# A nanobody against a helix and loop of a DUF4286 protein

The target was a DUF4286 family protein from Gammaproteobacteria, possibly a single domain of it. Its site comprised a helical stretch and the loop that follows.

Target sequence: MVVMSNPVEGREAEYNDWYQNVHLAEVVALPGFRSAQRFRLARSLTERETWPYAAIYEIETEDIDAVLQQLRDAAGSGGLTMSESLATSRAYATIYEEHGSAVTK

Starting nanobody: QVQLVESGGGLVQAGGSLRLACIASGRTFSIFGMAWFRQAPGKEREFVAAIRYGDGGTYYGESVKGRFTISRDNAKNTVYLQMNRLKPEDTAVYFCAASALPLLYPSDPKEYNFWGQGTQVTVSS

Residues are numbered sequentially along each chain, not by an antibody scheme. All structures and binding effects were computed, not measured, and may be mistaken.

The nanobody's CDR3 lay along the target helix, around L71, R72, A75 and G76, while CDR1 and CDR2 faced the target loop from M82 to A91. Each variant was built from, and compared with, the best design so far, called the working design. All mutations were in the binder.

## CDR1 and CDR3 across the site

The first variant was I31N+P102V. In CDR1, I31 formed a backbone hydrogen bond with the target's T88, and in CDR3, P102 grazed the target's A93. In this binder, the pair was predicted to reduce binding sharply. No reliable complex emerged, so new contacts could not be read. Losing a nonpolar side chain or proline's rigidity may have unsettled the binding loops.

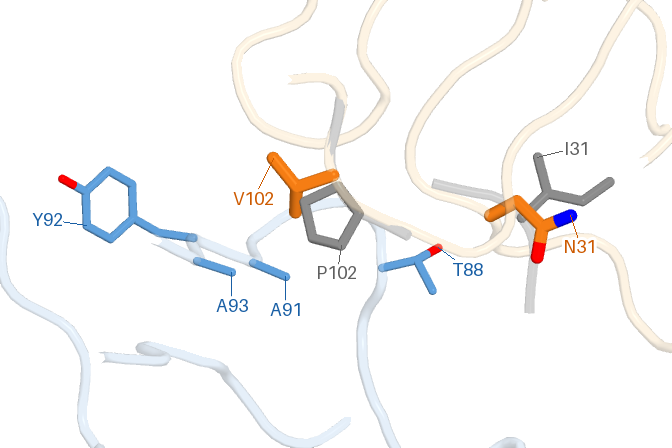
I31N+P102V laid onto the earlier design's pose near target T88 and A93, with old side chains gray, new ones orange and target residues blue. Throughout, dashed lines are the polar contacts of just the one model drawn; the description keeps to bonds found in a majority of the models.

I31G+F32L changed I31 again, along with its neighbor F32, whose ring rested against the target's M82, T88 and A91. Our model estimated that binding was greatly diminished, and the binder's placement became uncertain. Glycine adds flexibility and leucine lacks a flat aromatic face, so either could have loosened CDR1.

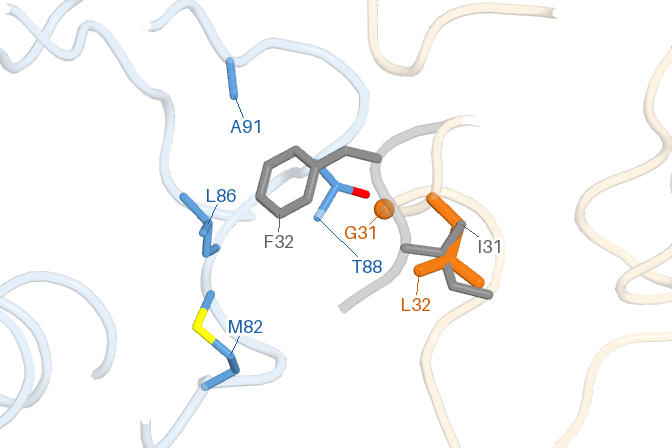
I31G+F32L laid onto the earlier design's pose near target M82, T88 and A91.

F29S+L101N replaced F29 in CDR1, which covered the target's M82, S83 and E84, and L101 in CDR3, which met its L71, R72 and A75. With these mutations, engagement was expected to be severely impaired. The model found no convincing arrangement, plausibly because smaller polar residues had removed nonpolar surface from both halves of the interface.

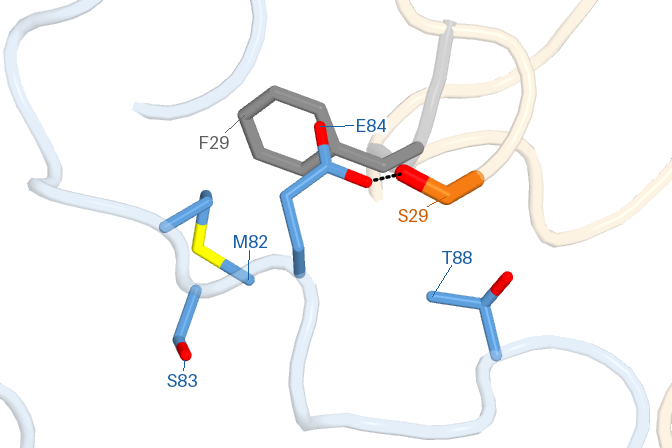
F29S beside target M82, S83, E84 and T88.

## CDR1 and CDR2 along the target loop

R27Q+G54S altered two marginal contacts: R27 in CDR1 brushed the target's M82, and G54 in CDR2 skimmed its T88 through A91. The predicted verdict for binding was improvement. Q27 made no lasting contact, but S54 formed a backbone-to-backbone hydrogen bond with the target's R90 and leaned on A91. The binder's F32 gave up M82 and A91, keeping T88. Serine may have steadied CDR2 in a shape suited to backbone pairing, although its effect was not separated from that of R27Q. This variant became the working design.

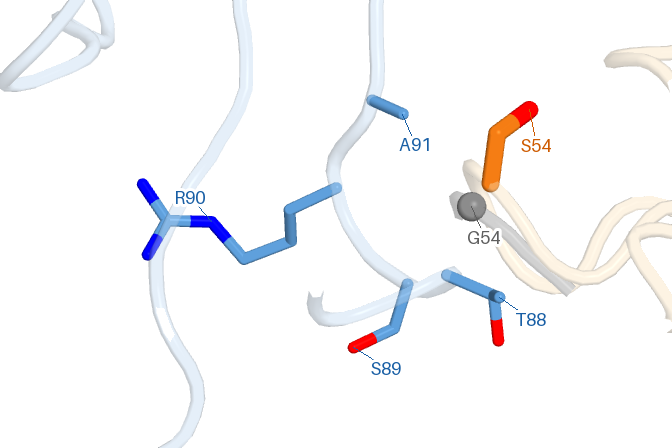
G54S beside target T88, S89, R90 and A91.

## The patch at M82 and the helix face

F29H+L101V returned to the binder's ring over target M82 to E84 and its leucine against target L71, R72 and A75. These mutations were predicted to reduce binding. H29 kept the ring's partners and added a hydrogen bond to the M82 backbone. V101 no longer reached A75, while the binder's E111 gained a salt bridge with target R72. The new polar contacts apparently did not make up for a less hydrophobic ring, a smaller residue at 101, or both.

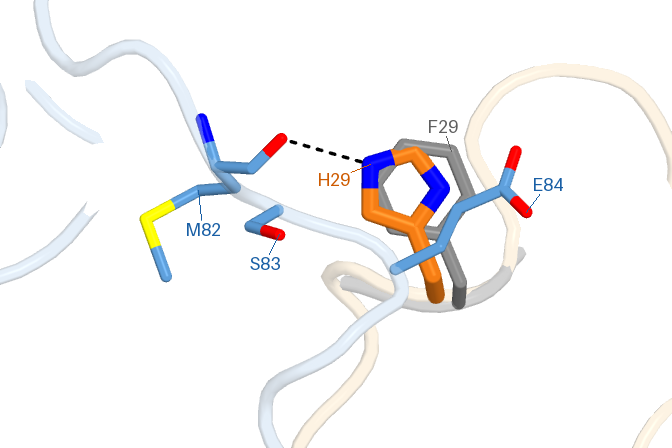
F29H beside target M82, S83 and E84.

In F32N+L101T, polar residues replaced F32, now resting on the target's T88, and L101 on the helix face. Our model estimated a large loss of binding. N32 only skimmed T88, T101 retained target L71 and R72 without A75, and the binder's E111 again paired with R72. Reduced nonpolar burial was a likely cause.

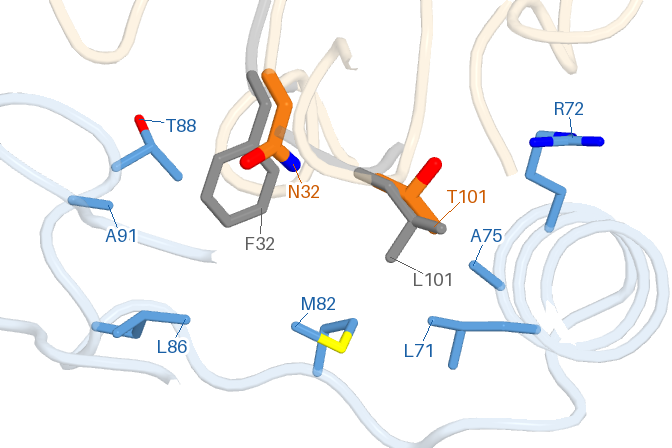
F32N+L101T with target L71, R72, A75, M82 and T88.

## Around T88 and A93

F32N+P102Y combined the same replacement of the ring on target T88 with a change to the proline that grazed target A93. Engagement was expected to be badly impaired, and no dependable binding geometry was found. F32N was common to this loss and the last, which cast suspicion on it, though a bulky tyrosine could also have distorted CDR3.

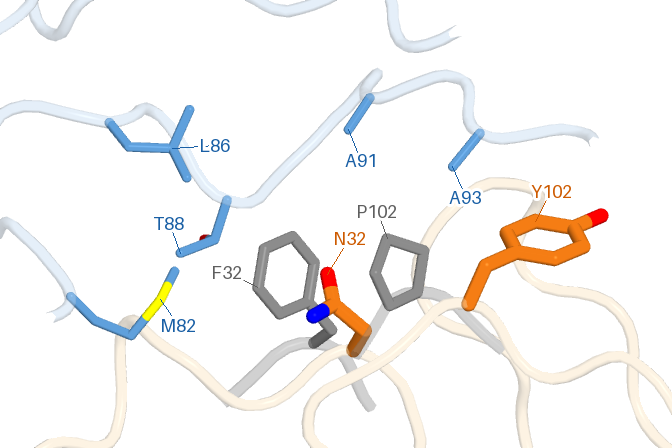
F32N+P102Y with target T88, A91 and A93.

I31T+Y53F concerned lighter contacts. In the working design, I31 merely brushed the target's T88, and Y53 in CDR2 brushed T88, S89 and R90. The computed verdict was impairment. T31 still grazed T88, but F53 lost R90, and the binder's S54 lost its backbone bond to that residue. Binder F32 regained target A91 and E111 bridged to target R72, yet these gains seemed not to offset the looser CDR2.

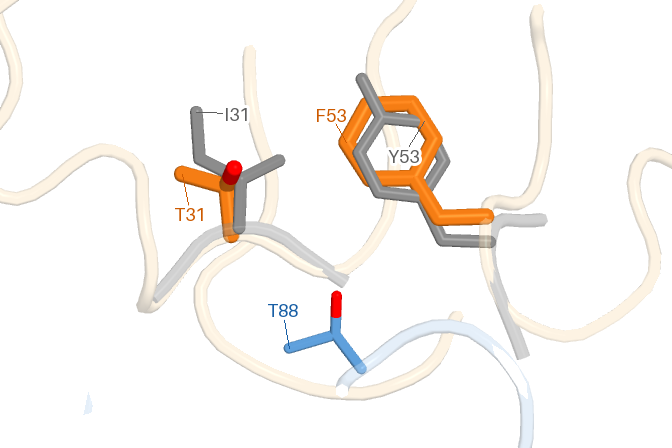
I31T+Y53F beside target T88.

## The target loop and the rim of the helix

F29S+E111L removed the ring over target M82 to E84 and a CDR3 glutamate lying just within reach of target R72. The pair was predicted to reduce binding drastically, and the complex could not be placed with confidence. Serine presumably left the M82 patch uncovered, while leucine could offer R72 no opposite charge.

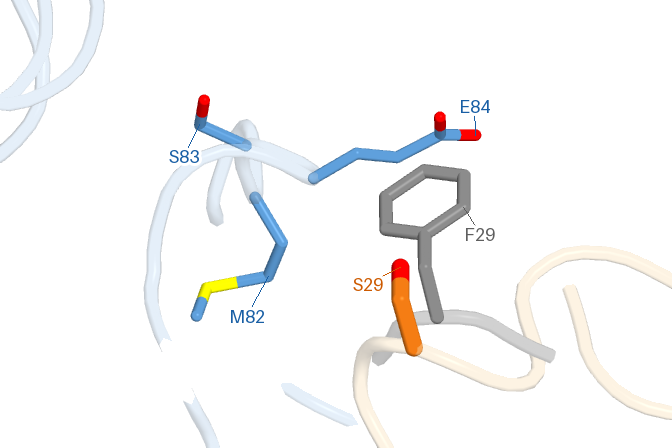
F29S beside target M82, S83 and E84.

Y53F+L104Q changed the tyrosine skimming target T88 to R90 and a CDR3 leucine at the edge of target A93. Our model estimated that binding was diminished. Q104 had no stable partner, and although the binder's F32 recovered target A91, its S54 lost both A91 and the bond to R90. That bond vanished in both variants containing Y53F, suggesting that the tyrosine hydroxyl helped position CDR2.

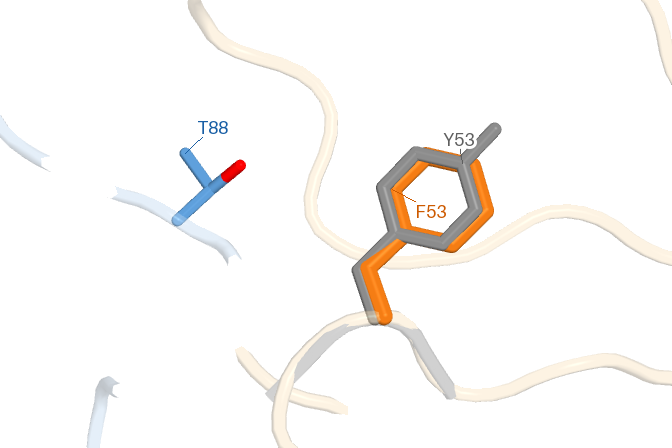
Y53F beside target T88.

F29R+N113F replaced the ring over target M82 to E84 and CDR3's N113, which hydrogen-bonded to the backbone of target R72 and lay against G76. Engagement was expected to be impaired. R29 formed a salt bridge with the target's E84, but left M82 and S83 and approached the like-charged target R11. F113 traded the hydrogen bond for contact with target D73, G76 and S77. Elsewhere, binder S30 lost M82 and S54 lost A91, while F32 gained A91 and E111 bridged to R72. Repulsion and the lost contacts probably outweighed the new charge pairs.

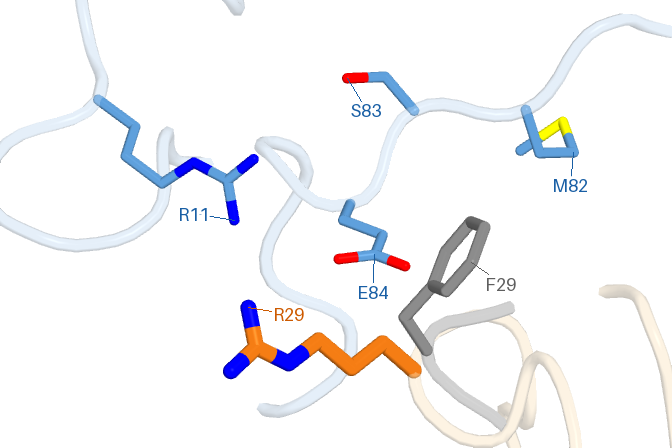
F29R with target R11, M82, S83 and E84.

## Where the helix meets the loop

S30R+F114W enlarged S30 in CDR1, which touched the target's M82, and F114 in CDR3, which lay over its G76. The predicted verdict was improvement. R30 kept M82 and hydrogen-bonded to the backbone of target A75 and L80. W114 stayed on G76, and the binder's K110 lost a backbone hydrogen bond with target R72. Arginine's long, donor-rich side chain suits the carbonyls exposed where a helix ends, and a broad ring can lie close to glycine, so either mutation could have helped. Both were carried into the working design.

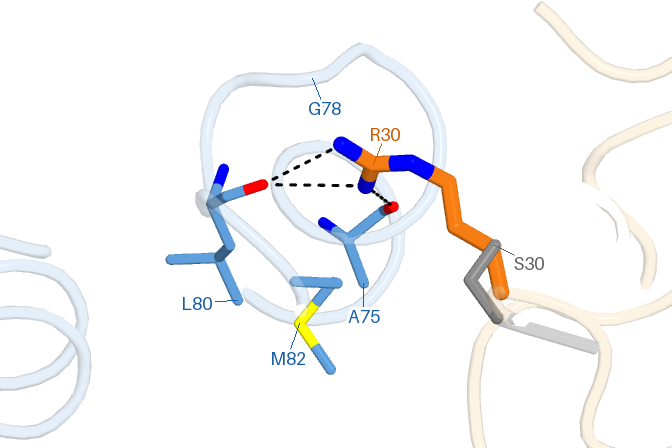
S30R with target A75, G78, L80 and M82.

## Contacts at T88, R72 and M82

Q27R+F32H restored the original arginine at a position with no lasting target contact and replaced the ring on target T88. In this binder, the pair was predicted to reduce binding steeply. R27 found no partner and H32 still lay against T88, so the contacts did not explain the loss. Since every variant altering F32 fared badly, its hydrophobic ring may also have supported the binder's own structure.

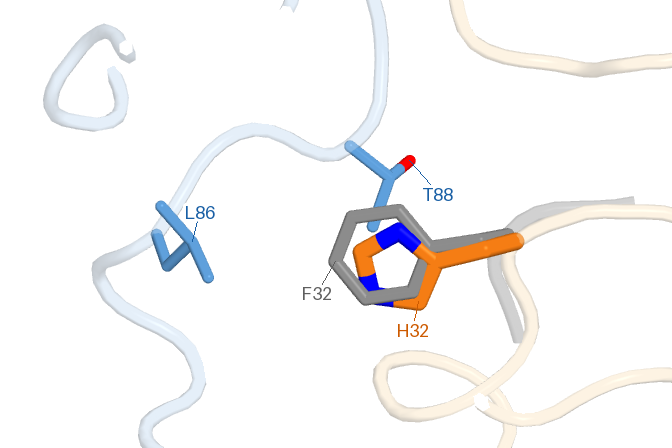
F32H beside target L86 and T88.

I31R+E111Q changed the isoleucine grazing target T88 and the glutamate that by now formed a salt bridge with target R72. Our model estimated that binding was greatly diminished, and it gave no trustworthy complex. Glutamine removed the charge pairing, while arginine may have fitted poorly in CDR1.

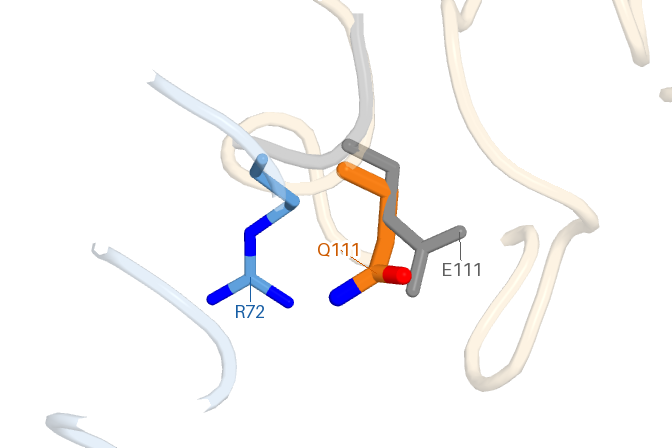
E111Q beside target R72.

F29N+A100W replaced the ring over target M82 to E84 and CDR3's A100, which sat against target A75. Engagement was expected to be severely impaired, with no well-defined position for the binder. Asparagine would cover the M82 patch poorly, and tryptophan may have been too large for a close alanine-to-alanine contact.

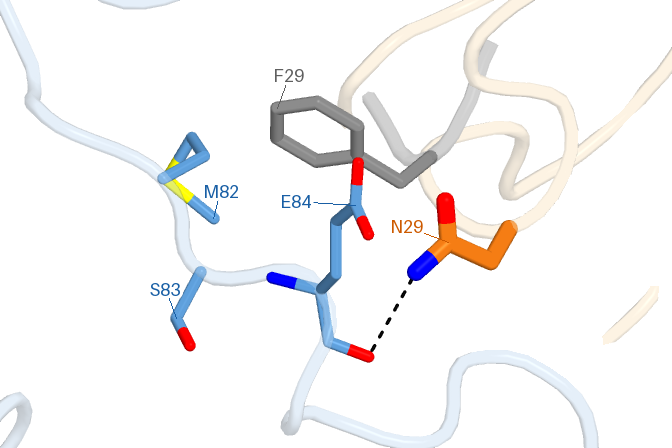
F29N beside target M82, S83 and E84.

## The backbone at R90 and both halves of the site

S54N+L101I altered the serine that paired with the target's R90 backbone and touched A91, and the leucine against target L71, R72 and A75. The computed verdict was improvement. N54 kept serine's contacts and added a hydrogen bond to the A91 backbone, a natural role for an amide. I101 rested on R72 alone, so contact with L71 and A75 appeared dispensable, at least alongside N54. The added bond was a plausible source of the gain, though neither mutation was tested singly. This became the working design.

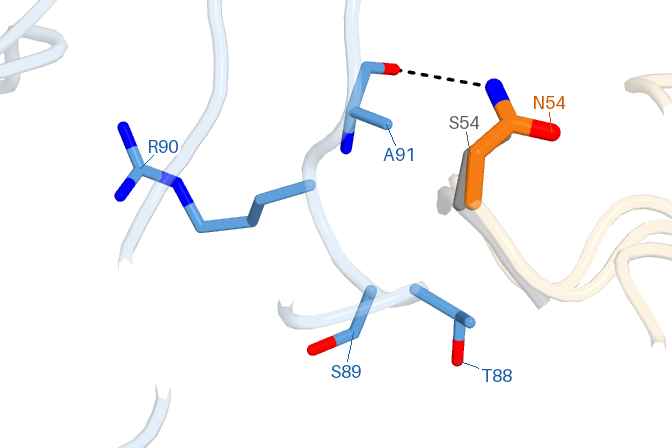
S54N beside target T88, S89, R90 and A91.

F29R+K110Y revisited the ring over target M82 to E84, together with a CDR3 lysine that brushed target Q69 and R72. The pair was predicted to reduce binding sharply. Y110 remained peripheral, R29 again bridged to E84 close to the target's R11, and the binder's R30 lost its bond to target L80. As before, the salt bridge seemed a poor exchange for covering M82.

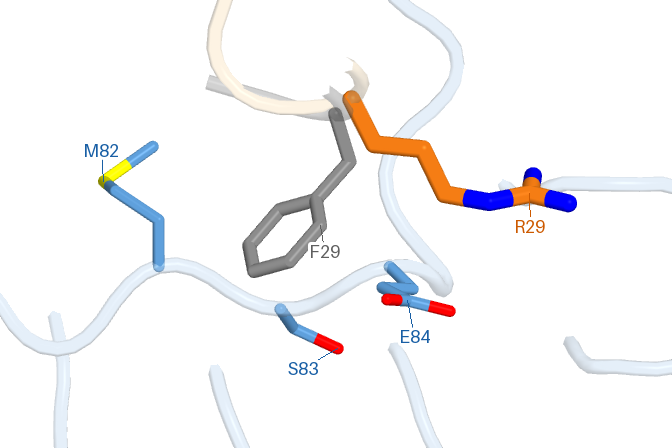
F29R beside target M82, S83 and E84.

R30Y+A100M replaced the arginine that touched target M82 and bonded to the A75 and L80 backbone, and the alanine against target A75. Our model estimated a large loss of binding and settled on no credible complex. Tyrosine probably could not reproduce arginine's hydrogen bonds, and methionine may have crowded the helix.

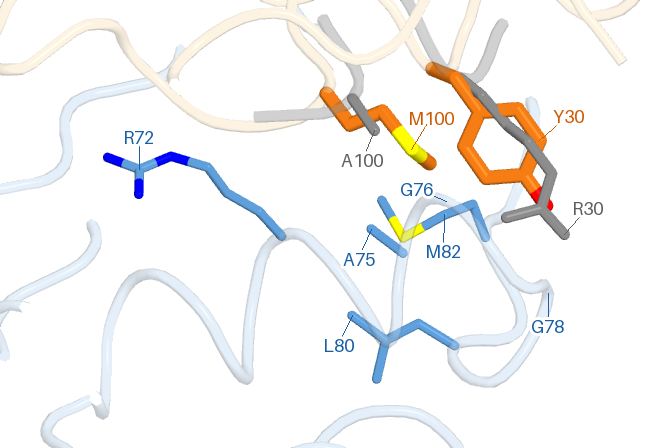
R30Y+A100M with target A75, G76, L80 and M82.

## The assembled interface

The best design overall carried R27Q+S30R+G54N+L101I+F114W. It was predicted to bind far better than the starting nanobody, and its interface was modelled with confidence.

Final nanobody: QVQLVESGGGLVQAGGSLRLACIASGQTFRIFGMAWFRQAPGKEREFVAAIRYNDGGTYYGESVKGRFTISRDNAKNTVYLQMNRLKPEDTAVYFCAASAIPLLYPSDPKEYNWWGQGTQVTVSS

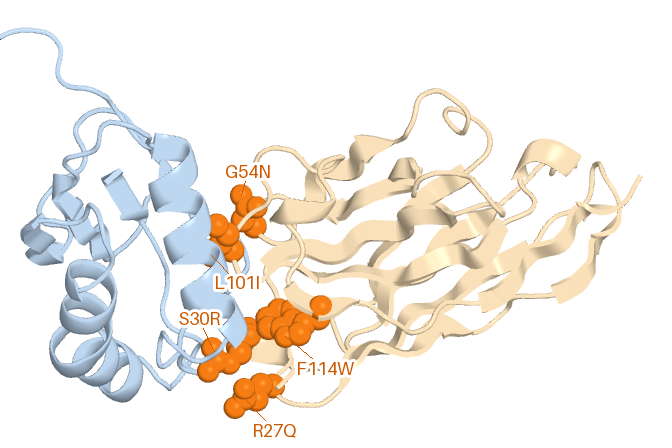
The whole final complex, with the target pale blue, the binder pale orange and side chains that differ from the start as orange spheres.

Because mutations came in pairs, preferences at single positions remained inferences. Along the target loop, the predictions favored hydrophobic rings at binder F29, over M82 to E84, and F32, against T88, with I31 retained between them. They also favored hydrogen bonds to the target's backbone: from binder R30 to A75 and L80, from N54 to R90 and A91, perhaps supported by Y53, and from N113 to R72.

Along the target helix, they favored a small residue at binder position 100 against A75, a leucine-sized aliphatic one at 101 against R72, and a broad aromatic one at 114 over G76. Binder E111 seemed worth keeping beside R72, although its salt bridge also appeared in weaker variants and was only a simple contact in the final model.

The predictions argued against smaller or polar replacements for F29 and F32, polar residues at 101, bulk at 100, and a positive charge at 29, where pairing with the target's E84 also meant approaching its R11.